Substitutions in a minibinder designed against PTS cellobiose transporter subunit IIA

The target is PTS cellobiose transporter subunit IIA from Lactobacillales.

Target sequence: MEMKLMEETENELLTVAMQIIIHAGNGRTKAQEAITAAKKMEFAAAKEHLKEAKENILLAHKAQTEVIQNEARGHNYESCLLFTHAQDHLMTITSEVNITRDLIDLFEIVSTR

Starting binder sequence: SSLDEVFRFLKDFIDKFRKNGKPTPEEAEKYYEELKKIASGLDKSVAKNVLQAFPEVVAFLSQ

Predicted structure:
Amino acid sequence: MEMKLMEETENELLTVAMQIIIHAGNGRTKAQEAITAAKKMEFAAAKEHLKEAKENILLAHKAQTEVIQNEARGHNYESCLLFTHAQDHLMTITSEVNITRDLIDLFEIVSTR
Amino acid sequence: SSLDEVFRFLKDFIDKFRKNGKPTPEEAEKYYEELKKIASGLDKSVAKNVLQAFPEVVAFLSQ
């Protein structure tokens, strides 16, 4: 029973890690589509892609937050390199999406004066 | 949704190979082909990201 509960907790962590990786990756893809649309001067489409990027980042953050709250009970972060990778991936992509939004906003201002 | 089906598939894969040791290359390929079928119902870009993430799970389970 106790050993089985520990295994289920570790598998939950791995499953959440995959949710983070996939949602963040989808967000990154949408940010790349936003830049592509902006380069074509399709700013309404670019902003819609940025909205989708933010929605995916939010889903990844929600999954991370749930696990972090549960891990405050003494579970070991070092025992799951995949989850550590997922967290790094999310932080990097979040910054990328934020920078992408700022670049598109600037490009719109410059190109549509 | 098809993405929920992907996550259920990945959970089942993790559960199986955490218990039974790491997947062989043949087992990983078999599951990858099944994941491709499940992901075929997703938007192309989402399916691409799903399929690109699968080797990371395999690499982790192979540690």
């Amino acid at each position: 029973m106790e050993m089985k509960l520990m295994e289920e907790t570790e598998n939950e962590l791995l499953t959440v890690a995959m949710q983070i990786i996939i949602h963040a990756g989808n967000g990154r893809t949408k940010a790349q589509e936003a830049i592509t649309a902006a380069k074509k001067m399709e700013f309404a489409a670019a902003k819609e892609h940025l909205k989708e990027a933010k929605e995916n980042i939010l889903l990844a953050h929600k999954a991370q937050t749930e696990v972090i709250q549960n891990e405050a009970r003494g579970h070991n972060y070092e025992s799951c390199l995949l989850f550590t990778h997922a967290q790094d991936h999310l932080m990097t992509i979040t910054s990328e999406v934020n920078i992408t939004r700022d670049l598109i906003d600037l490009f719109e201002i410059v190109s549509t004066r | 949704s098809s993405l929920d089906e992907v996550f259920r598939f990945l959970k089942d894969f993790i559960d199986k190979f955490r218990k039974n040791g790491k997947p062989t290359p043949e087992e990983a390929e078999k599951y990858y082909e099944e994941l491709k079928k499940i992901a075929s119902g997703l938007d192309k870009s989402v399916a691409k990201n799903v399929l690109q993430a699968f080797p990371e799970v395999v690499a982790f389970l192979s540690q």

All structures and binding changes described here are computed rather than measured, and reflect how a structure prediction rates each variant's interface.

The first candidate combines S45N and F60N. In the starting binder, Ser45 only grazes the target, while Phe60 rests against target Leu14 and Leu82. The candidate ranks lower, and the starting design remains the running best. No reliable binding pose is predicted. A small polar amide is probably a poor replacement for a ring lying against leucines, although the two substitutions cannot be judged separately.

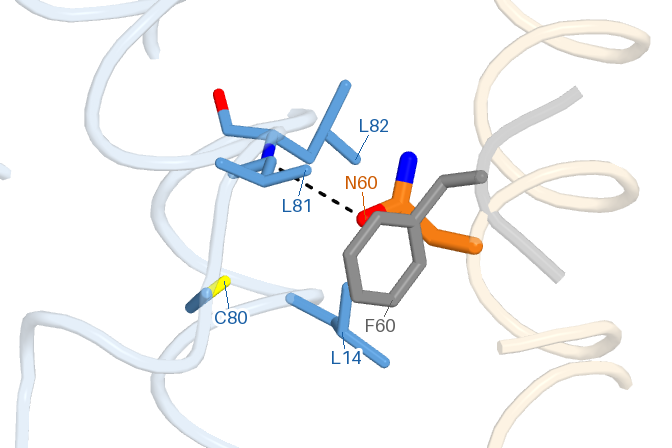
F60N is shown near target Leu14, Cys80 and Leu82, with the old side chain in gray, the new one in orange and target residues in blue. The close-ups each come from a single predicted structure, whose polar contacts are dashed; the discussion ignores those that don't recur across predictions.

The next candidate carries N49K and E56Q. Binder Asn49 hydrogen-bonds to target Asn26, Thr29 and the backbone of Gly25, and binder Glu56 to target His85. Predicted affinity decreases sharply, and the pair is dropped. The binder cannot be placed with confidence. One possible reason is that a long, charged lysine cannot reproduce the short-range hydrogen bonding of asparagine.

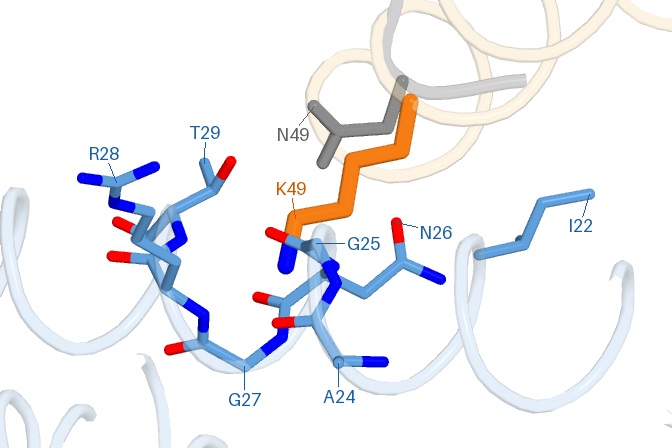
N49K is laid onto the earlier design's pose, beside target Gly25, Asn26 and Thr29.

F7Q and V50K are tried together. Binder Phe7 lies across target Gln19, Ile22 and His23, and binder Val50 meets the same isoleucine. This candidate is predicted to bind far more weakly and is discarded. Its pose is uncertain, but both substitutions put polar groups where nonpolar ones covered target Ile22, which plausibly explains the loss.

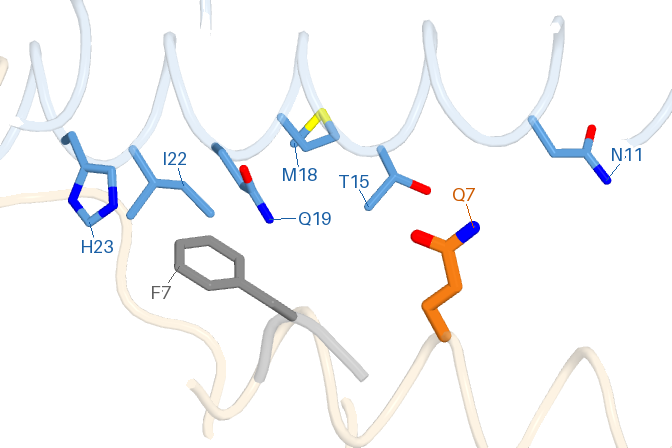
F7Q is overlaid on the earlier design's pose, with target Gln19, Ile22 and His23.

E56L and F60Y change the binder's third helix, where Glu56 bonds to target His85 and Phe60 contacts target Leu14 and Leu82. The candidate ranks higher and becomes the running best. Leu56 now sits against target Ile21. Tyr60 keeps the leucine contacts, reaches target Cys80 and hydrogen-bonds to target Glu10, while binder Val57 gains contact with target Leu82. Tyrosine seems suited to a nonpolar patch with a carboxylate at its edge, though the new leucine may share the credit.

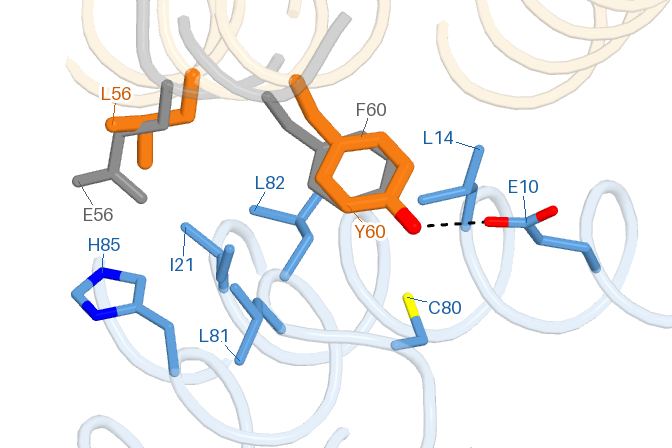
F60Y and E56L are shown with target Glu10, Leu14, Ile21, Leu82 and His85.

Another candidate pairs F7S with V57M. Binder Phe7 covers target Gln19, Ile22 and His23, and binder Val57 touches target Met18 and Leu82. The pair is predicted to destabilize the complex severely and is not kept. No dependable pose emerges. Serine likely leaves the ring's footprint uncovered, and methionine may be too long for the space that valine fills.

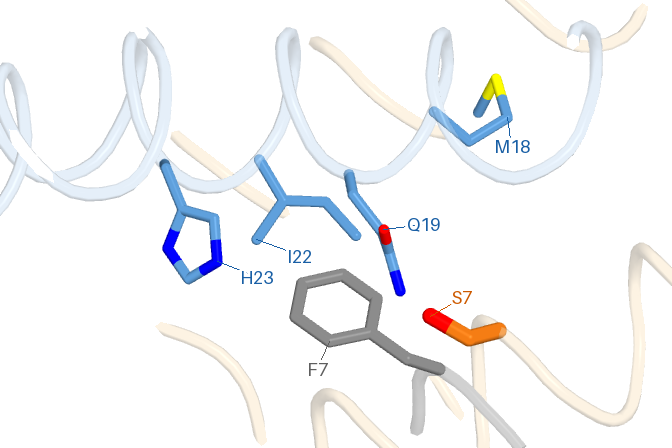
F7S is shown beside target Met18, Gln19, Ile22 and His23.

S45G and V46E alter neighboring binder residues. Ser45 lightly brushes target Thr29 and Glu33, and Val46 leans on target Asn26. Predicted affinity increases, so both substitutions join the running best. Gly45 makes only glancing contact with target Asn26 and Thr29, and Glu46 still lies against that asparagine. Glutamate may suit this polar surface better than valine, but the contacts change too little to explain the gain.

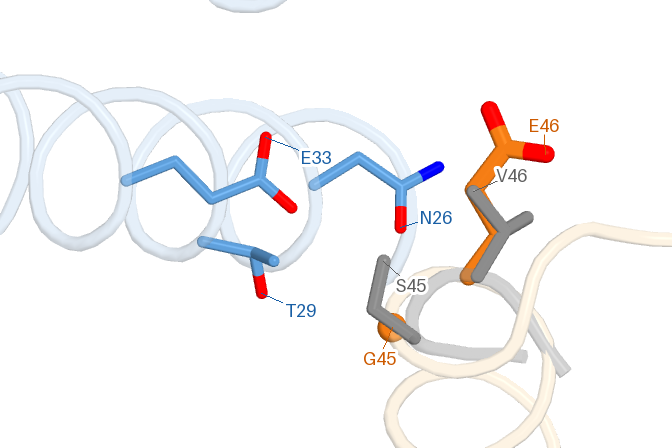
S45G and V46E are shown with target Asn26, Thr29 and Glu33.

The next pair is E46D and V57E. Binder Glu46 contacts target Asn26, while binder Val57 sits on target Met18 and Leu82. The candidate underperforms in silico by a wide margin and is set aside. No trustworthy pose is available. Burying a carboxylate against methionine and leucine is the likelier cost, though the shorter side chain at position 46 could contribute.

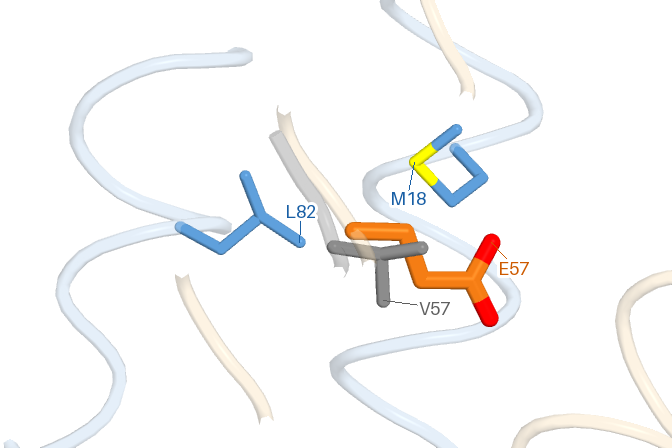
V57E is shown next to target Met18 and Leu82.

D15E lengthens binder Asp15, which hydrogen-bonds to target Asn11. Predicted affinity is essentially unchanged, and the running best keeps aspartate. Glu15 still touches the asparagine but no longer bonds to it, suggesting that this hydrogen bond is worth little more than simple contact.

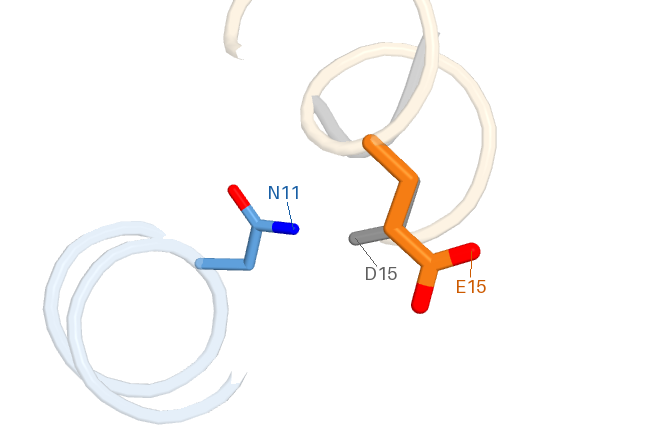
D15E is shown with target Asn11.

A53S and F54Y follow. Binder Ala53 fits against target Ile22, whereas binder Phe54 scarcely reaches target Met18. The candidate is predicted to bind more weakly and is dropped. Ser53 only skims target Met18, Ile21 and Ile22, and Tyr54 makes no consistent contact. Binder Asn49 trades its bonds to target Gly25 and Thr29 for one to the Ile22 backbone. Binder Val57 loses target Leu82, while binder Lys11 picks up target Thr15. A hydroxyl facing nonpolar side chains may unsettle the seating of the third helix.

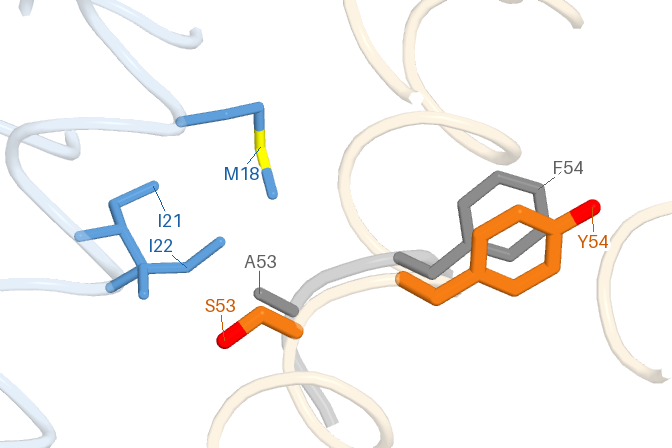
A53S and F54Y are shown near target Met18, Ile21 and Ile22.

D15T and A53F replace binder Asp15, bonded to target Asn11, and binder Ala53, in contact with target Ile22. This candidate ranks far lower and is not carried forward. Phe53 spreads over target Met18, Ile21 and Ile22, but Thr15 hardly reaches target Asn11, and binder Ile14 and Arg18 lose that residue altogether. The large ring may act as a wedge, adding local contact while displacing the binder's first helix.

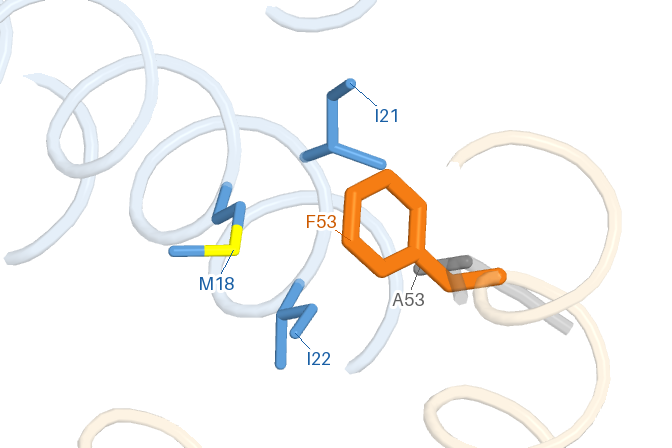
A53F is shown with target Met18, Ile21 and Ile22.

In the next candidate, F7Y accompanies F54Q. Binder Phe7 lies on target Gln19, Ile22 and His23, and binder Phe54 grazes target Met18. Predicted affinity decreases steeply, leaving the running best as it is. Tyr7 retains the ring's contacts and adds a hydrogen bond to target His23, while Gln54 still grazes the methionine, so the contacts do not account for the result. Phe54 might support the binder's own fold, or the new hydroxyl might be costly to bury.

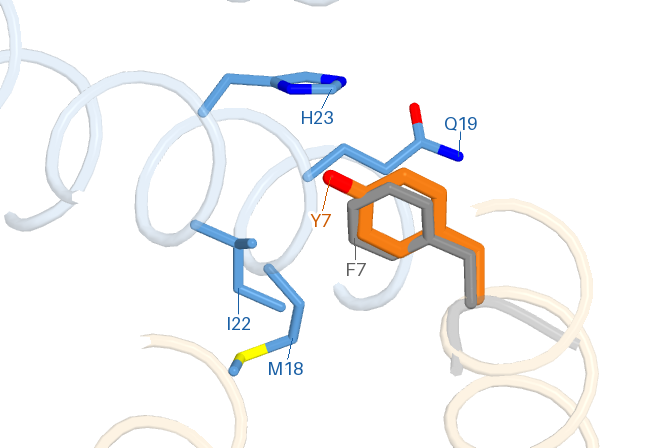
F7Y is shown beside target Gln19, Ile22 and His23.

F7P and Y60W change two aromatic binder residues. Phe7 covers target Gln19, Ile22 and His23, while Tyr60 bonds to target Glu10 and contacts Leu14, Cys80 and Leu82. The pair is predicted to destabilize the complex greatly and is discarded. The binder finds no well-defined pose. Proline removes the ring and may distort the first helix, and tryptophan may fit poorly where tyrosine sat.

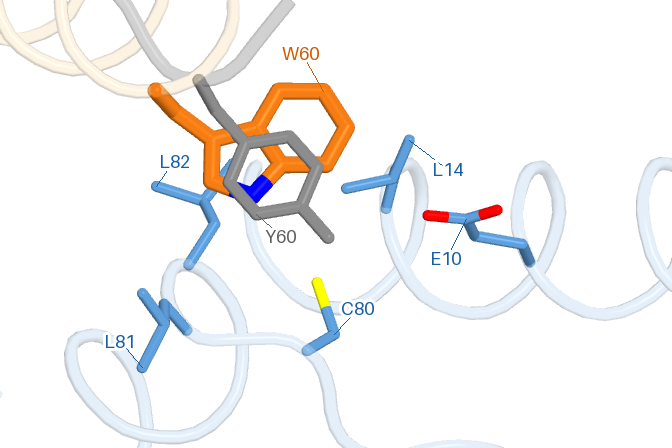
Y60W is shown among target Glu10, Leu14, Cys80 and Leu82.

L56E and Y60F restore two of the binder's starting residues. Leu56 touches target Ile21, and Tyr60 engages target Glu10, Leu14, Cys80 and Leu82. The candidate ranks far below the running best, which keeps leucine and tyrosine. The binder adopts a different pose, in which neither Glu56 nor Phe60 holds a steady contact. This suggests that one or both of the replaced residues help fix its orientation.

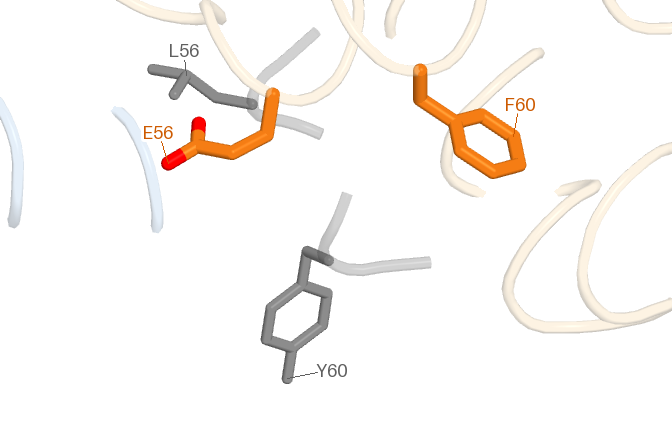
Y60F and L56E are shown with the old binder laid onto the new pose, and no target residue is near enough to be drawn.

L10K and I14Y fall in the binder's first helix, where Leu10 meets target Met18 and Ile14 meets target Asn11, Leu14 and Thr15. Binding is predicted to be much weaker, and neither is kept. The pose is unresolved. A charge against methionine and a bulky ring in place of isoleucine could each disrupt close packing.

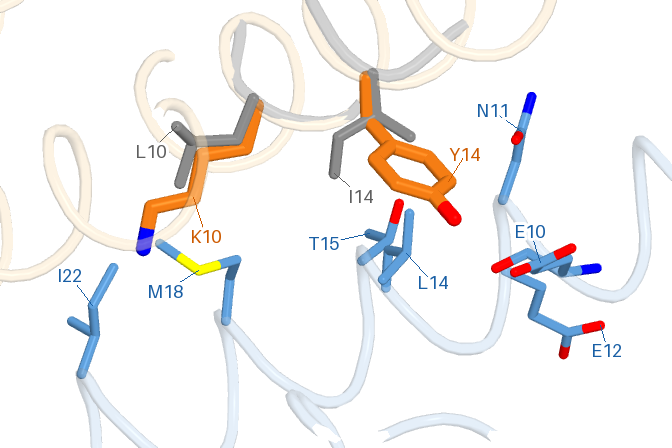
I14Y and L10K are laid onto the earlier design's pose, near target Asn11, Leu14, Thr15 and Met18.

R18L replaces binder Arg18, which lies along target Glu10, Asn11 and Leu14, forming a salt bridge to the glutamate and a hydrogen bond to the asparagine. The candidate outperforms the running best in silico and takes its place. Leu18 touches the same residues without either polar bond. Those bonds were perhaps worth little in competition with water, and leucine offers nonpolar contact with less flexibility to lose on binding.

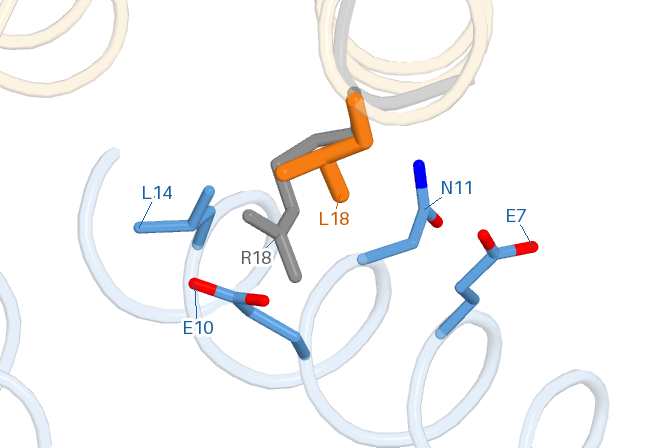
R18L is shown with target Glu7, Glu10, Asn11 and Leu14.

L56V and Y60L are tried next. Binder Leu56 now only brushes target Ile21, Leu82 and His85, while binder Tyr60 bonds to target Glu10 and rests on Leu14 and Cys80. A large decrease in predicted affinity rules the pair out. Val56 contacts target His85, Leu60 shifts to target Leu82 and His85, and binder Leu61 moves onto target Leu14 and Leu82. Binder Asn49 swaps its bonds to target Gly25 and Thr29 for the Ile22 backbone, and binder Ala53 loses that isoleucine. The third helix appears to slip, possibly because leucine lacks the reach and hydroxyl of tyrosine.

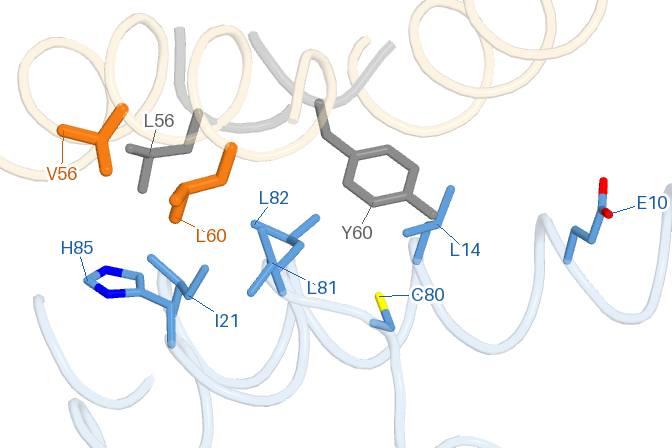
Y60L and L56V are shown with target Glu10, Leu14, Ile21, Leu82 and His85.

F7S is then made alone, at the binder ring that covers target Gln19, Ile22 and His23. The candidate ranks much lower, so Phe7 stays. Ser7 makes only faint contact with target Gln19, and binder Ala53 also parts from target Ile22. Here the loss belongs to a single substitution, and the ring probably both buries surface and steadies neighboring contacts.

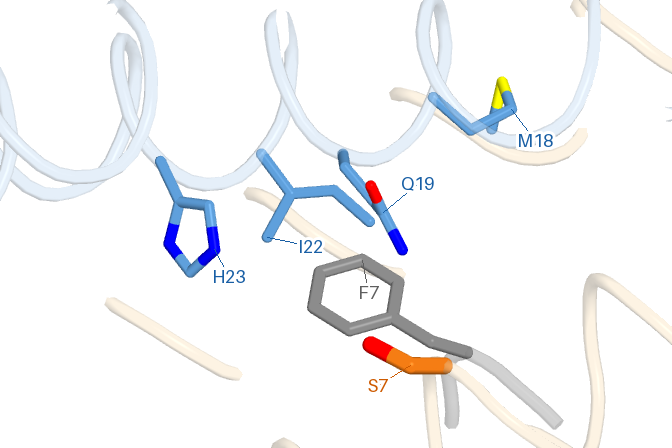
F7S is shown near target Met18, Gln19, Ile22 and His23.

D15Y and E46M replace binder Asp15, bonded to target Asn11, and binder Glu46, which lies against target Asn26. The candidate ranks about level with the running best and is not adopted. Tyr15 skims target Lys4 and Asn11, Met46 keeps the contact with target Asn26, and binder Asn49 loses its bond to that residue. Both positions seem tolerant, unless opposing effects cancel.

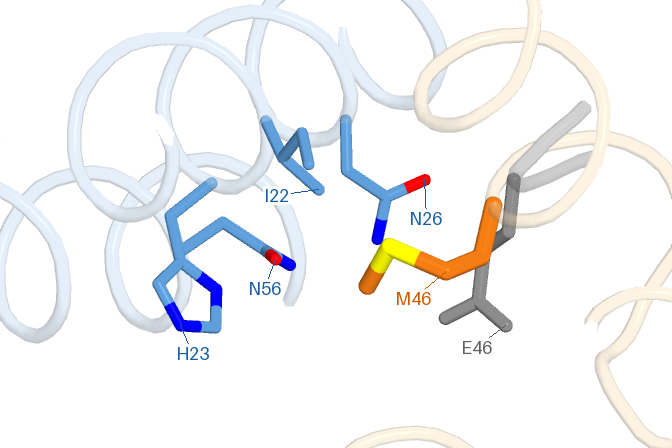
E46M is shown with target Ile22, His23, Asn26 and Asn56.

The best design overall carries R18L, S45G, V46E, E56L and F60Y. It has a confidently modelled interface and is predicted to bind far more tightly than the starting design.

Final binder sequence: SSLDEVFRFLKDFIDKFLKNGKPTPEEAEKYYEELKKIASGLDKGEAKNVLQAFPLVVAYLSQ

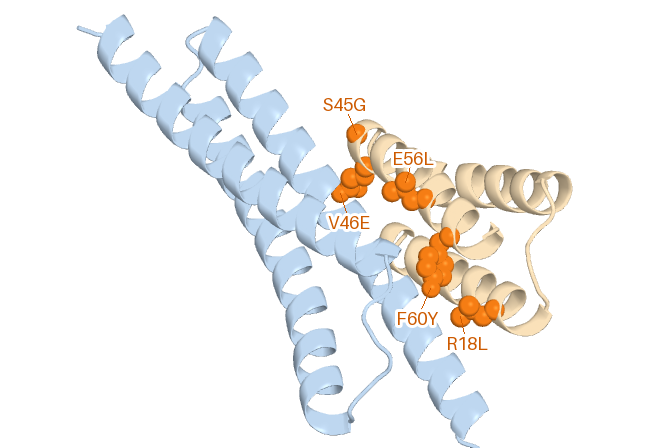
The whole final complex is shown with the target in pale blue, the binder in pale orange and the side chains that differ from the start as orange spheres.

The predictions favor a binder that covers target Leu14, Met18, Ile22 and Leu82 with closely fitted nonpolar side chains. On the binder's first helix, single substitutions support phenylalanine over serine at position 7 and leucine over arginine at 18. Evidence for the third helix comes from paired substitutions. It favors Tyr60, whose hydroxyl reaches target Glu10, together with Leu56, as well as a small Ala53 and an Asn49 that bonds to target Gly25 and Thr29. Binder Leu10, Ile14, Val50 and Val57 appear best left aliphatic and at their present size, and Phe54 unchanged. Gly45 and Glu46 are favored as a pair, although binder positions 46 and 15 accept some variety. The predictions argue against charges facing the nonpolar patch, bulk at position 53 and loss of the ring at 7 or 60, and they give no reason to prize a salt bridge or an extra hydrogen bond above good packing.